# Fitting an antibody to the loops of a cupredoxin-like domain

How does an antibody grip a surface made mostly of loops and rich in small, polar residues? Exposed backbone offers hydrogen bonds, but water competes for every one, and only a few larger side chains offer much to pack against. This is the problem posed by our target, an EfeO-type cupredoxin-like domain-containing protein from Candidatus Nomurabacteria.

Target sequence: MSAGTENTSGSPTVADAPSTIKEFTITSKNFSFTPALITVKKGERVKITFENSAGFHDFKIDEYGLATKKTQSPTTEVLEFTADKVGSFEYYCSVGSHRATGMKGTLKVTE

Starting antibody Fv: VH: EVQLVQSGAEVKKPGASVKVSCKASGYTFTNSLIHWVRQAPGQGLEWMGRIIMKSGDTNYAQKFQGRVTMTRDTSISTAYMELSRLRSDDTAVYYCARQSMDYWGQGTLVTVSS VL: QSVLTQPPSVSEAPRQRVTISCSGSSSLPEDFLVHWYQQLPGKAPKLLIYYNRDRGAGVSDRFSGSKSGTSASLAISGLQSEDEADYYCAAEDISGKTFVFGGGTKLTVL

Here is the predicted structure of the unmutated complex.
Amino acid sequence: MSAGTENTSGSPTVADAPSTIKEFTITSKNFSFTPALITVKKGERVKITFENSAGFHDFKIDEYGLATKKTQSPTTEVLEFTADKVGSFEYYCSVGSHRATGMKGTLKVTE
Amino acid sequence: EVQLVQSGAEVKKPGASVKVSCKASGYTFTNSLIHWVRQAPGQGLEWMGRIIMKSGDTNYAQKFQGRVTMTRDTSISTAYMELSRLRSDDTAVYYCARQSMDYWGQGTLVTVSS
Amino acid sequence: QSVLTQPPSVSEAPRQRVTISCSGSSSLPEDFLVHWYQQLPGKAPKLLIYYNRDRGAGVSDRFSGSKSGTSASLAISGLQSEDEADYYCAAEDISGKTFVFGGGTKLTVL
Repeated sequence: MSAGTENTSGSPTVADAPSTIKEFTITSKNFSFTPALITVKKGERVKITFENSAGFHDFKIDEYGLATKKTQSPTTEVLEFTADKVGSFEYYCSVGSHRATGMKGTLKVTE
Repeated sequence: EVQLVQSGAEVKKPGASVKVSCKASGYTFTNSLIHWVRQAPGQGLEWMGRIIMKSGDTNYAQKFQGRVTMTRDTSISTAYMELSRLRSDDTAVYYCARQSMDYWGQGTLVTVSS
Repeated sequence: QSVLTQPPSVSEAPRQRVTISCSGSSSLPEDFLVHWYQQLPGKAPKLLIYYNRDRGAGVSDRFSGSKSGTSASLAISGLQSEDEADYYCAAEDISGKTFVFGGGTKLTVL
């Protein structure tokens, strides 16, 4: 299920529907991640599907203690976490010089 | 299309220095690195080092530490390799190659003779 | 170099399969990454295989790479006369800071 918009009705007190998980697929190929920016709100449950479609890569976010295995494509690995820290955090590939040559993106967590 | 175009052949005397250029086109230069690799006549490939284009950070093979300097000018998408205190066994073709060495320059022959 | 050892030469008949070995010394960590390059006479090298087994752009599926521990190999199937070349393995450390080439293997198609 893709990441979606929450209810925008504007009601100040709304009984929660069943929880939704903000879902993203981040794909590695051409020594890059797509998308290179994902945005969530503080407190949201996040599911990241890392798809290594070409090359030898991993996916890491240091501030959230998240890391996949380093794998040869094709592979898929899922990370789930709660976005409990506000800010902008880099996600990156730690293999070789990939981070230094631009294999990175941003997790933005807003209030 | 990706291209790496190197400066022309050079003839040097022992003790001199040489600086070879490698001009890149067809890709985002700052999202890359450049390796320098040489090949003496009739010999195999020898890695000299690499430079990260965005940061300028370098790593050199131990054999060349203290004699090689790799630099770049991001405004003209050009990498440089300078080798000092040349001796006759530095005679070789010098190549630049990007990233996983997926693209190579045409090579620059440097001849060191007295 | 003693870090990566390749046979100096191999030969095989047309349309057959050949394997070129690349043995890492015990000083190499087992997580080193292997690349393979083809060099035709008088030409710059060309990437064949990177990161152990991925083929470079436009490289025929007749070329395949594999790695087990500190040993790697390049296999070439359906040998053709144009495959006569020098072949180099290279090792990249997992942090991307160092590279080393093997001594090269001359392939003859007889």

All structures and outcomes here come from model predictions, not from experiments. Residues are numbered sequentially along each chain, and antibody positions are marked VH or VL. Each trial is compared with the parent sequence, the best design up to that point.

At the start, VH lies against the target's helical A100 and T101. VL Y51 packs against target F31, F56 and H98, while CDR-L3 pairs with the loop carrying target G96 and S97.

## The VH loops

Q: Does VH N31D, in CDR-H1, weaken predicted binding?

A: No, it looks about the same. Asparagine only grazes target T101, and so does aspartate. The new charge finds no partner at this edge of the interface, and the parent sequence stays.

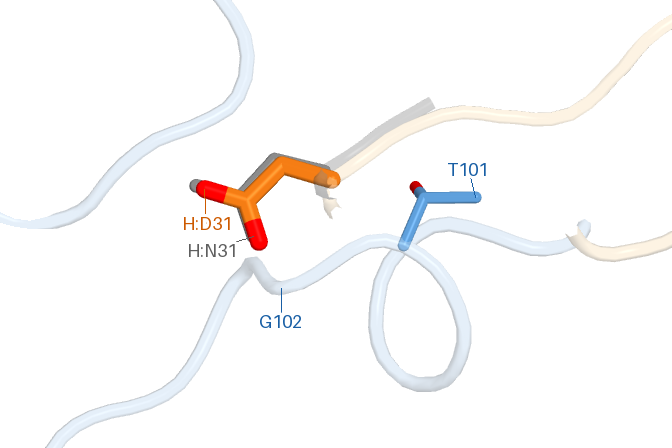
VH N31D beside target T101 and G102, with the old side chain gray, the new one orange and target residues blue. The close-ups each come from a single predicted structure, whose polar contacts are dashed; the text counts only contacts that most of the models share.

Q: VH S100P with VH M101H, both in CDR-H3: keep or toss?

A: Keep; predicted binding improves. Neither old residue has a steady contact with the target. Proline now packs against target F31 and T101, while histidine packs against target N30 and F31 and hydrogen-bonds to the N30 backbone. VH Q99 gives up its packing on target T101.

Rings suit an exposed phenylalanine, and proline may also steady the loop. We cannot divide the credit, but both substitutions enter the parent sequence.

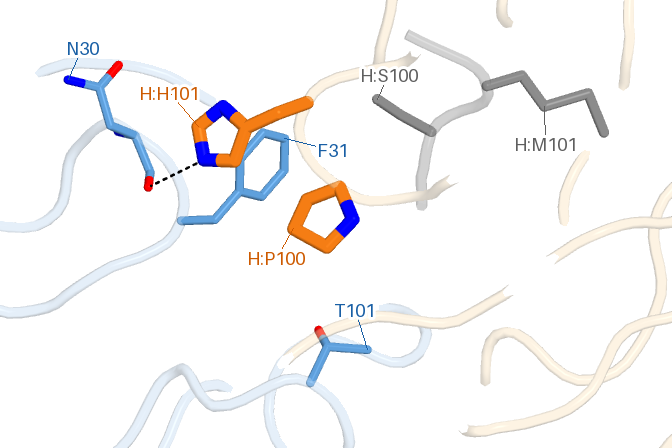
VH S100P and M101H near target N30, F31 and T101, with the old binder laid onto the new pose.

Q: Could you tell me whether VH P100F tends to improve or spoil binding?

A: It is predicted to spoil it. Phenylalanine keeps proline's contacts with target F31 and T101 and even reaches target H98. Next door, however, VH H101 stops packing against target N30 and F31. Proline may matter for how it positions that neighbor, and we retain it.

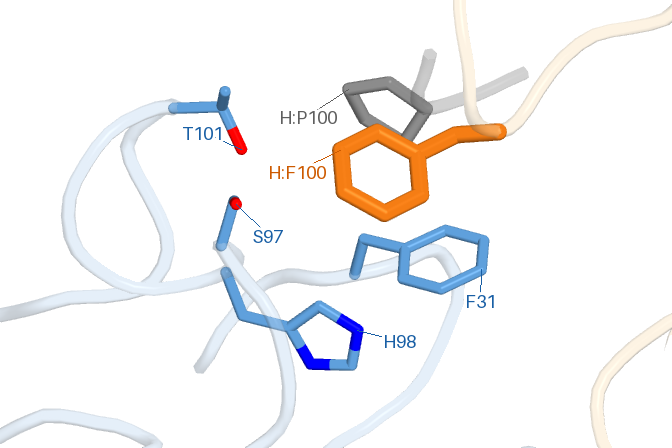
VH P100F among target F31, S97, H98 and T101.

Q: May I ask whether VH L33S with VH P100T loosens the hold on the target?

A: Yes, the modelled hold is reduced. In CDR-H1, leucine packs against target T101, which the shorter serine hardly reaches. Threonine at VH 100 loses T101 and only brushes target F31, and VH H101 again loses its packing. Either substitution could be responsible, and neither is kept.

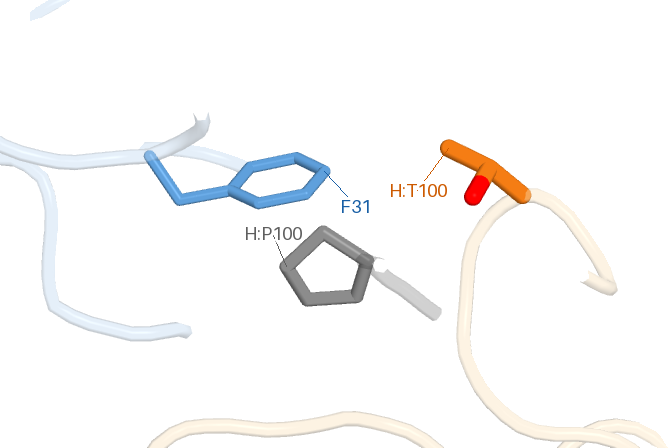
VH P100T near target F31, with the old binder laid onto the new pose.

Q: Does VH P100Y with VH H101G weaken binding?

A: Yes, in the prediction it does. Tyrosine packs against target F31 but misses T101. Glycine has no side chain to replace histidine's packing or its hydrogen bond to target N30. The pair also frees the backbone, which may leave the loop less well organized. The parent sequence stands.

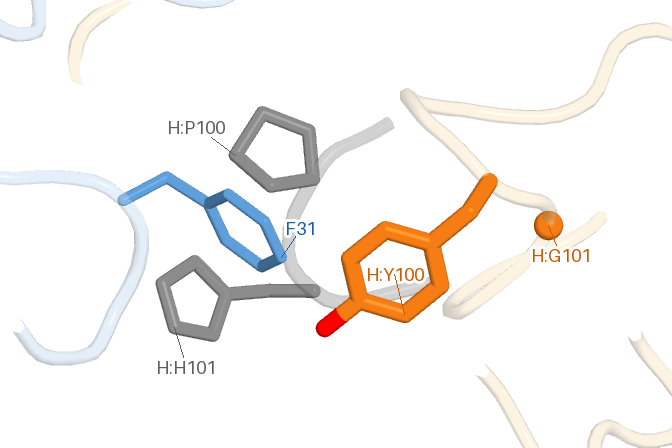
VH P100Y and H101G near target F31, with the old binder laid onto the new pose.

## Around the target's G96 and S97 loop

Q: VL S95Y, in CDR-L3: keep or toss?

A: Either; computed binding is about unchanged. Serine and tyrosine both just skim target G96 and S97, so the large ring adds little. Elsewhere, VL D54 gains a hydrogen bond to target Q72 and VL I94 packs against target F56, without evident benefit. We stay with serine.

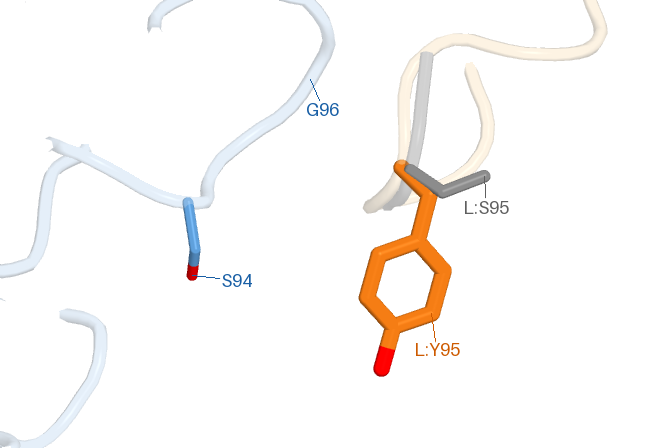
VL S95Y beside target S94 and G96.

Q: Would you say VH L33D improves or spoils binding?

A: The prediction is that it spoils it. Aspartate trades leucine's packing on target T101 for a hydrogen bond to target S97. VL N52 gains a hydrogen bond to target Q72, but the VL G96 backbone loses its bond to target S97. A carboxylate is costly to strip of water, and it probably makes a poor replacement for leucine against threonine's methyl group. Leucine stays.

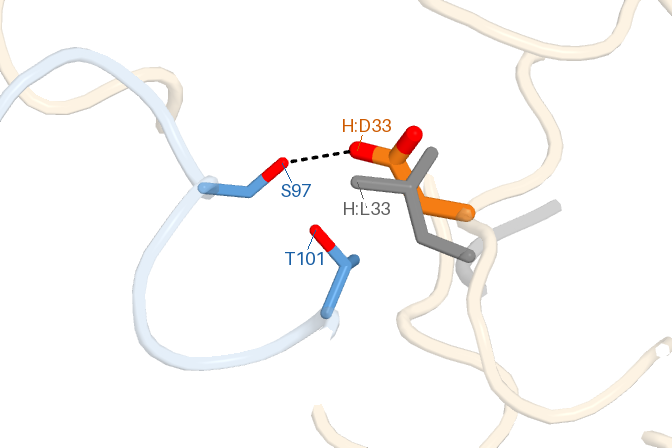
VH L33D beside target S97 and T101.

Q: Does VL E92Q, in CDR-L3, reduce how well the antibody holds on?

A: Yes, the predicted hold is greatly reduced. Glutamate only grazes target G96 and S97, and glutamine has no steady contact. So small a change in contacts does not explain so large a loss. The charge may help organize the surrounding loops, but that is conjecture. We keep glutamate.

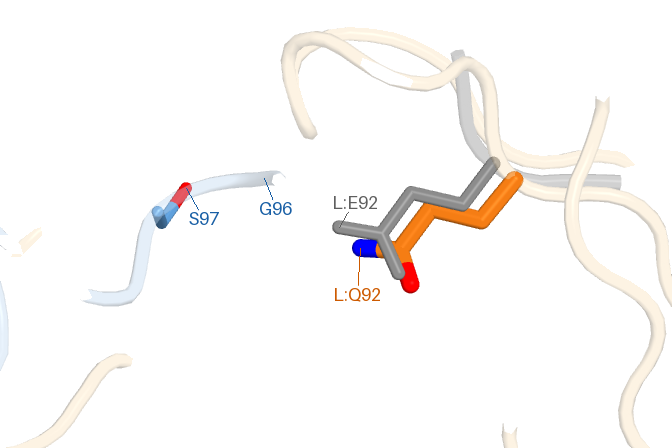
VL E92Q near target G96 and S97.

Q: Does VH P100F with VL I94E weaken binding?

A: Yes, the model has it far weaker. In CDR-L3, isoleucine packs against target K70; glutamate forms a salt bridge with it instead and preserves the backbone hydrogen bond to target G96. Phenylalanine at VH 100 packs only against target F31. VH Q99 gains a hydrogen bond to target T101, but VH H101 loses its packing on target N30, and VL G96 its bond to target S97.

VH P100F alone costs less, so VL I94E probably adds to the damage, at least in this combination. An exposed salt bridge may not repay the loss of nonpolar packing along a lysine. Both substitutions are dropped.

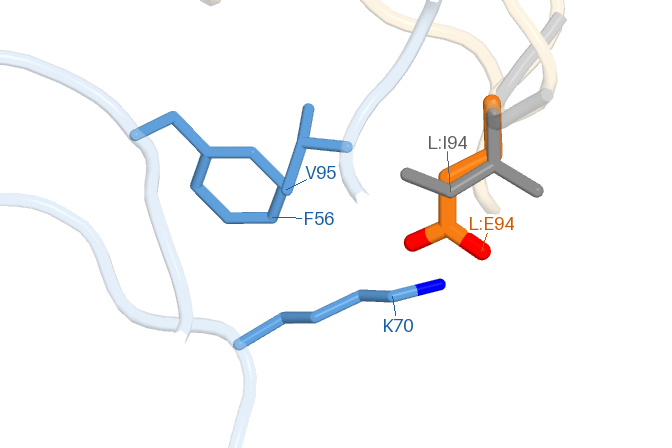
VL I94E among target F56, K70 and V95.

## CDR-H3 and the neighboring loops

Q: VH P100T on its own: keep or toss?

A: Toss; predicted binding worsens. Threonine packs against target F31 but leaves T101, which gains a hydrogen bond from VH Q99. VH H101 loses its packing on target N30 and F31. Large or small, each replacement for proline costs the neighboring position some contact, which suggests a role in shaping the loop. This trial also shows that the earlier pairing with VH L33S cannot convict the serine.

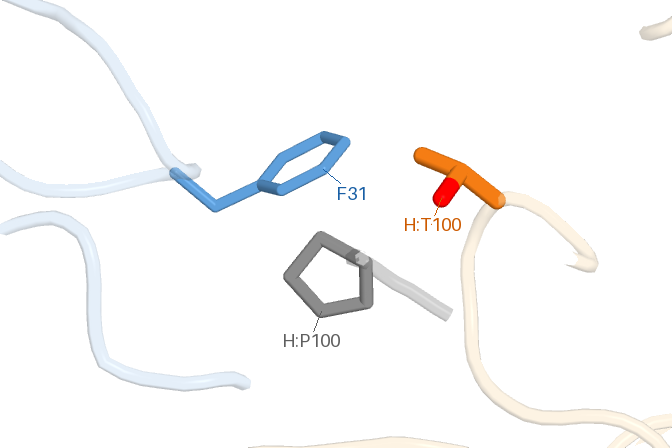
VH P100T alone near target F31, with the old binder laid onto the new pose.

Q: Can you say whether VL N52T, in CDR-L2, tends to help or harm binding?

A: It seems to do neither in the model. Asparagine's faint touch on target Q72 disappears, and VL L33 picks up packing against target V95. This position appears peripheral, and the parent sequence is unchanged.

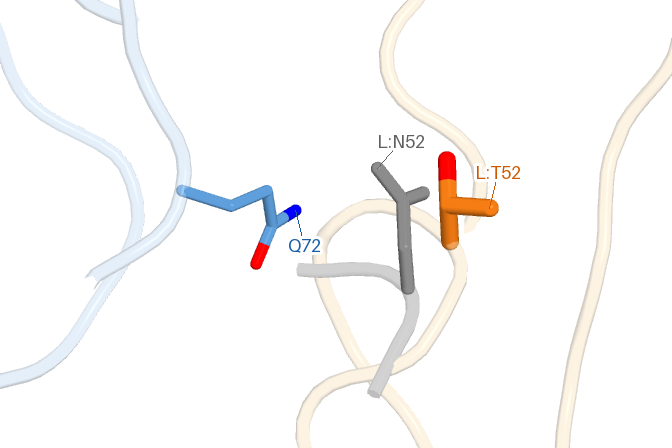
VL N52T near target Q72.

Q: Might VH H101A with VL F32N loosen the hold?

A: Yes, the computed hold is weaker. Alanine merely brushes target F31, giving up histidine's packing and its hydrogen bond to target N30. VL 32, in CDR-L1, makes no steady target contact with either side chain. VH P100 loses target T101, and VL G96 loses its bond to target S97. New VL contacts with target G55, F56 and Q72 do not compensate.

Losing histidine is the more visible cause, although VL F32 could support the loops indirectly. Neither substitution is carried forward.

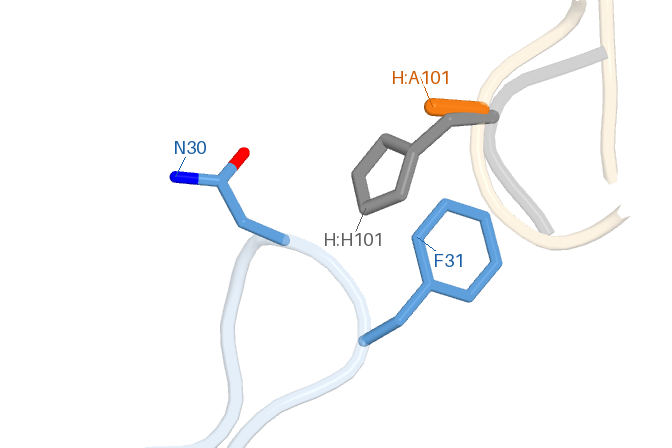
VH H101A beside target N30 and F31.

Q: Does VH L33I weaken binding?

A: Yes, that is the prediction. Isoleucine still packs against target T101 and adds target S97, so the contacts alone do not explain the loss. Its branch lies closer to the backbone and may fit less comfortably. Leucine remains, since even its isomer fares worse.

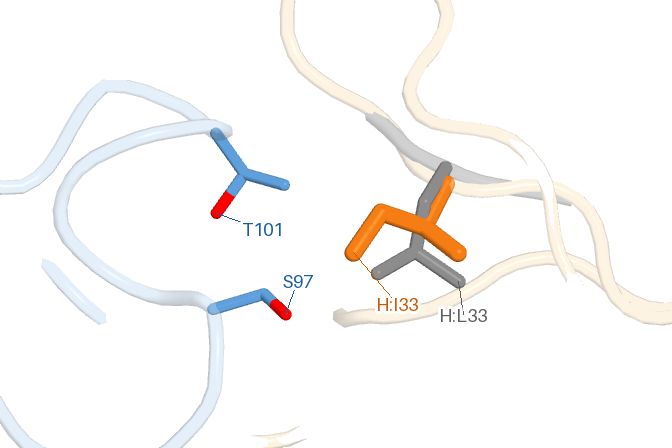
VH L33I beside target S97 and T101.

## The VL framework and CDR-L3

Q: VL Y50N, in the framework just before CDR-L2: keep or toss?

A: Keep; modelled binding improves. Tyrosine packs against target F31, whereas asparagine scarcely meets it. Yet VL L33 and VL Y51 now pack against target V95, and VL D54 against target G55. Removing a bulky ring may let the rest of VL settle more snugly. The substitution joins the parent sequence.

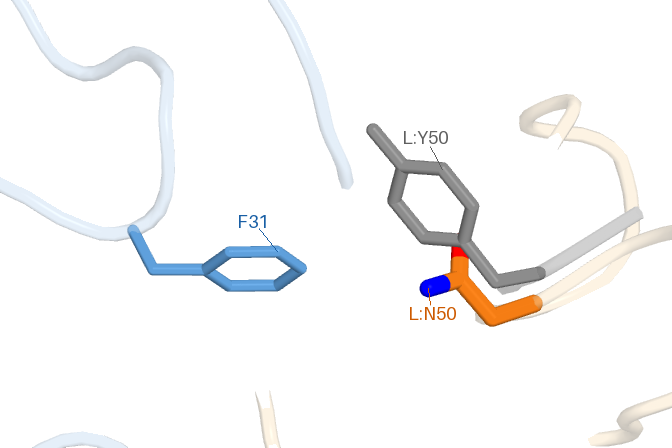
VL Y50N beside target F31.

Q: Could you tell me whether VL G96R, in CDR-L3, tends to improve or spoil binding?

A: It is predicted to spoil it badly. Glycine's backbone hydrogen-bonds to target S97, while arginine makes no steady contact. VL I94 also loses its backbone bond to target G96, and VL L33 its packing on target V95. Such close pairing of loops probably needs glycine's small size or its unusual backbone angles. We retain glycine.

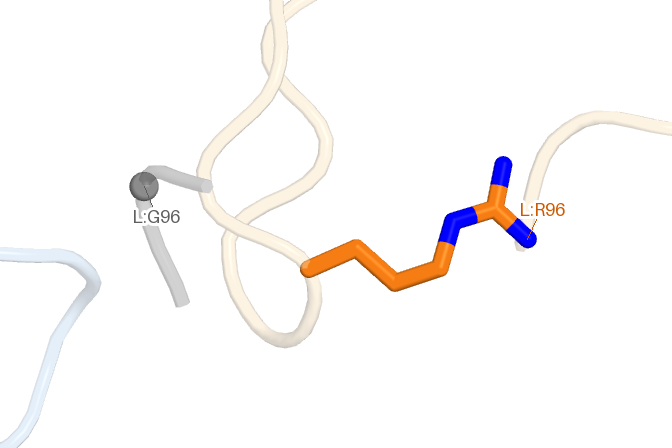
VL G96R, with the old binder laid onto the new pose and no target residue close enough to be drawn.

## What this surface asks of a binder

The best design carries VH S100P, VH M101H and VL Y50N. Its predicted binding is far better than the starting antibody's, and its interface is modelled with confidence.

Final sequence: VH: EVQLVQSGAEVKKPGASVKVSCKASGYTFTNSLIHWVRQAPGQGLEWMGRIIMKSGDTNYAQKFQGRVTMTRDTSISTAYMELSRLRSDDTAVYYCARQPHDYWGQGTLVTVSS VL: QSVLTQPPSVSEAPRQRVTISCSGSSSLPEDFLVHWYQQLPGKAPKLLINYNRDRGAGVSDRFSGSKSGTSASLAISGLQSEDEADYYCAAEDISGKTFVFGGGTKLTVL

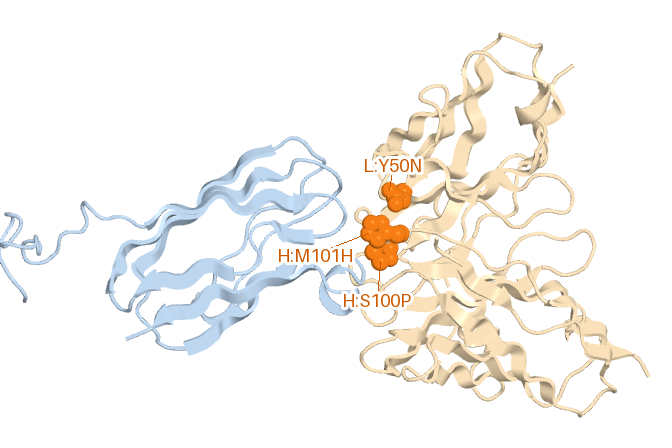
The final complex, with the target pale blue, the binder pale orange and side chains that differ from the start shown as orange spheres.

The predictions favor compact rings around target N30, F31 and T101, supplied by VH P100 and H101, with leucine at VH 33 against T101. VL Y51, never varied here, is the aromatic hub: it packs against target F31, F56, V95 and H98 and hydrogen-bonds to H98 and Q72. Beside it, asparagine is preferred to tyrosine at VL 50.

In CDR-L3, the predictions favor glutamate at VL 92, nonpolar isoleucine at VL 94 against target K70, and glycine at VL 96, with the last two making backbone hydrogen bonds to target G96 and S97. VH 31, VL 52 and VL 95 tolerate the substitutions tried.

They argue against replacing the CDR-H3 proline, crowding VL 96, neutralizing VL E92, or trading nonpolar packing for a charged contact. On this surface, an added contact appears worth little unless the neighboring loops keep their fit.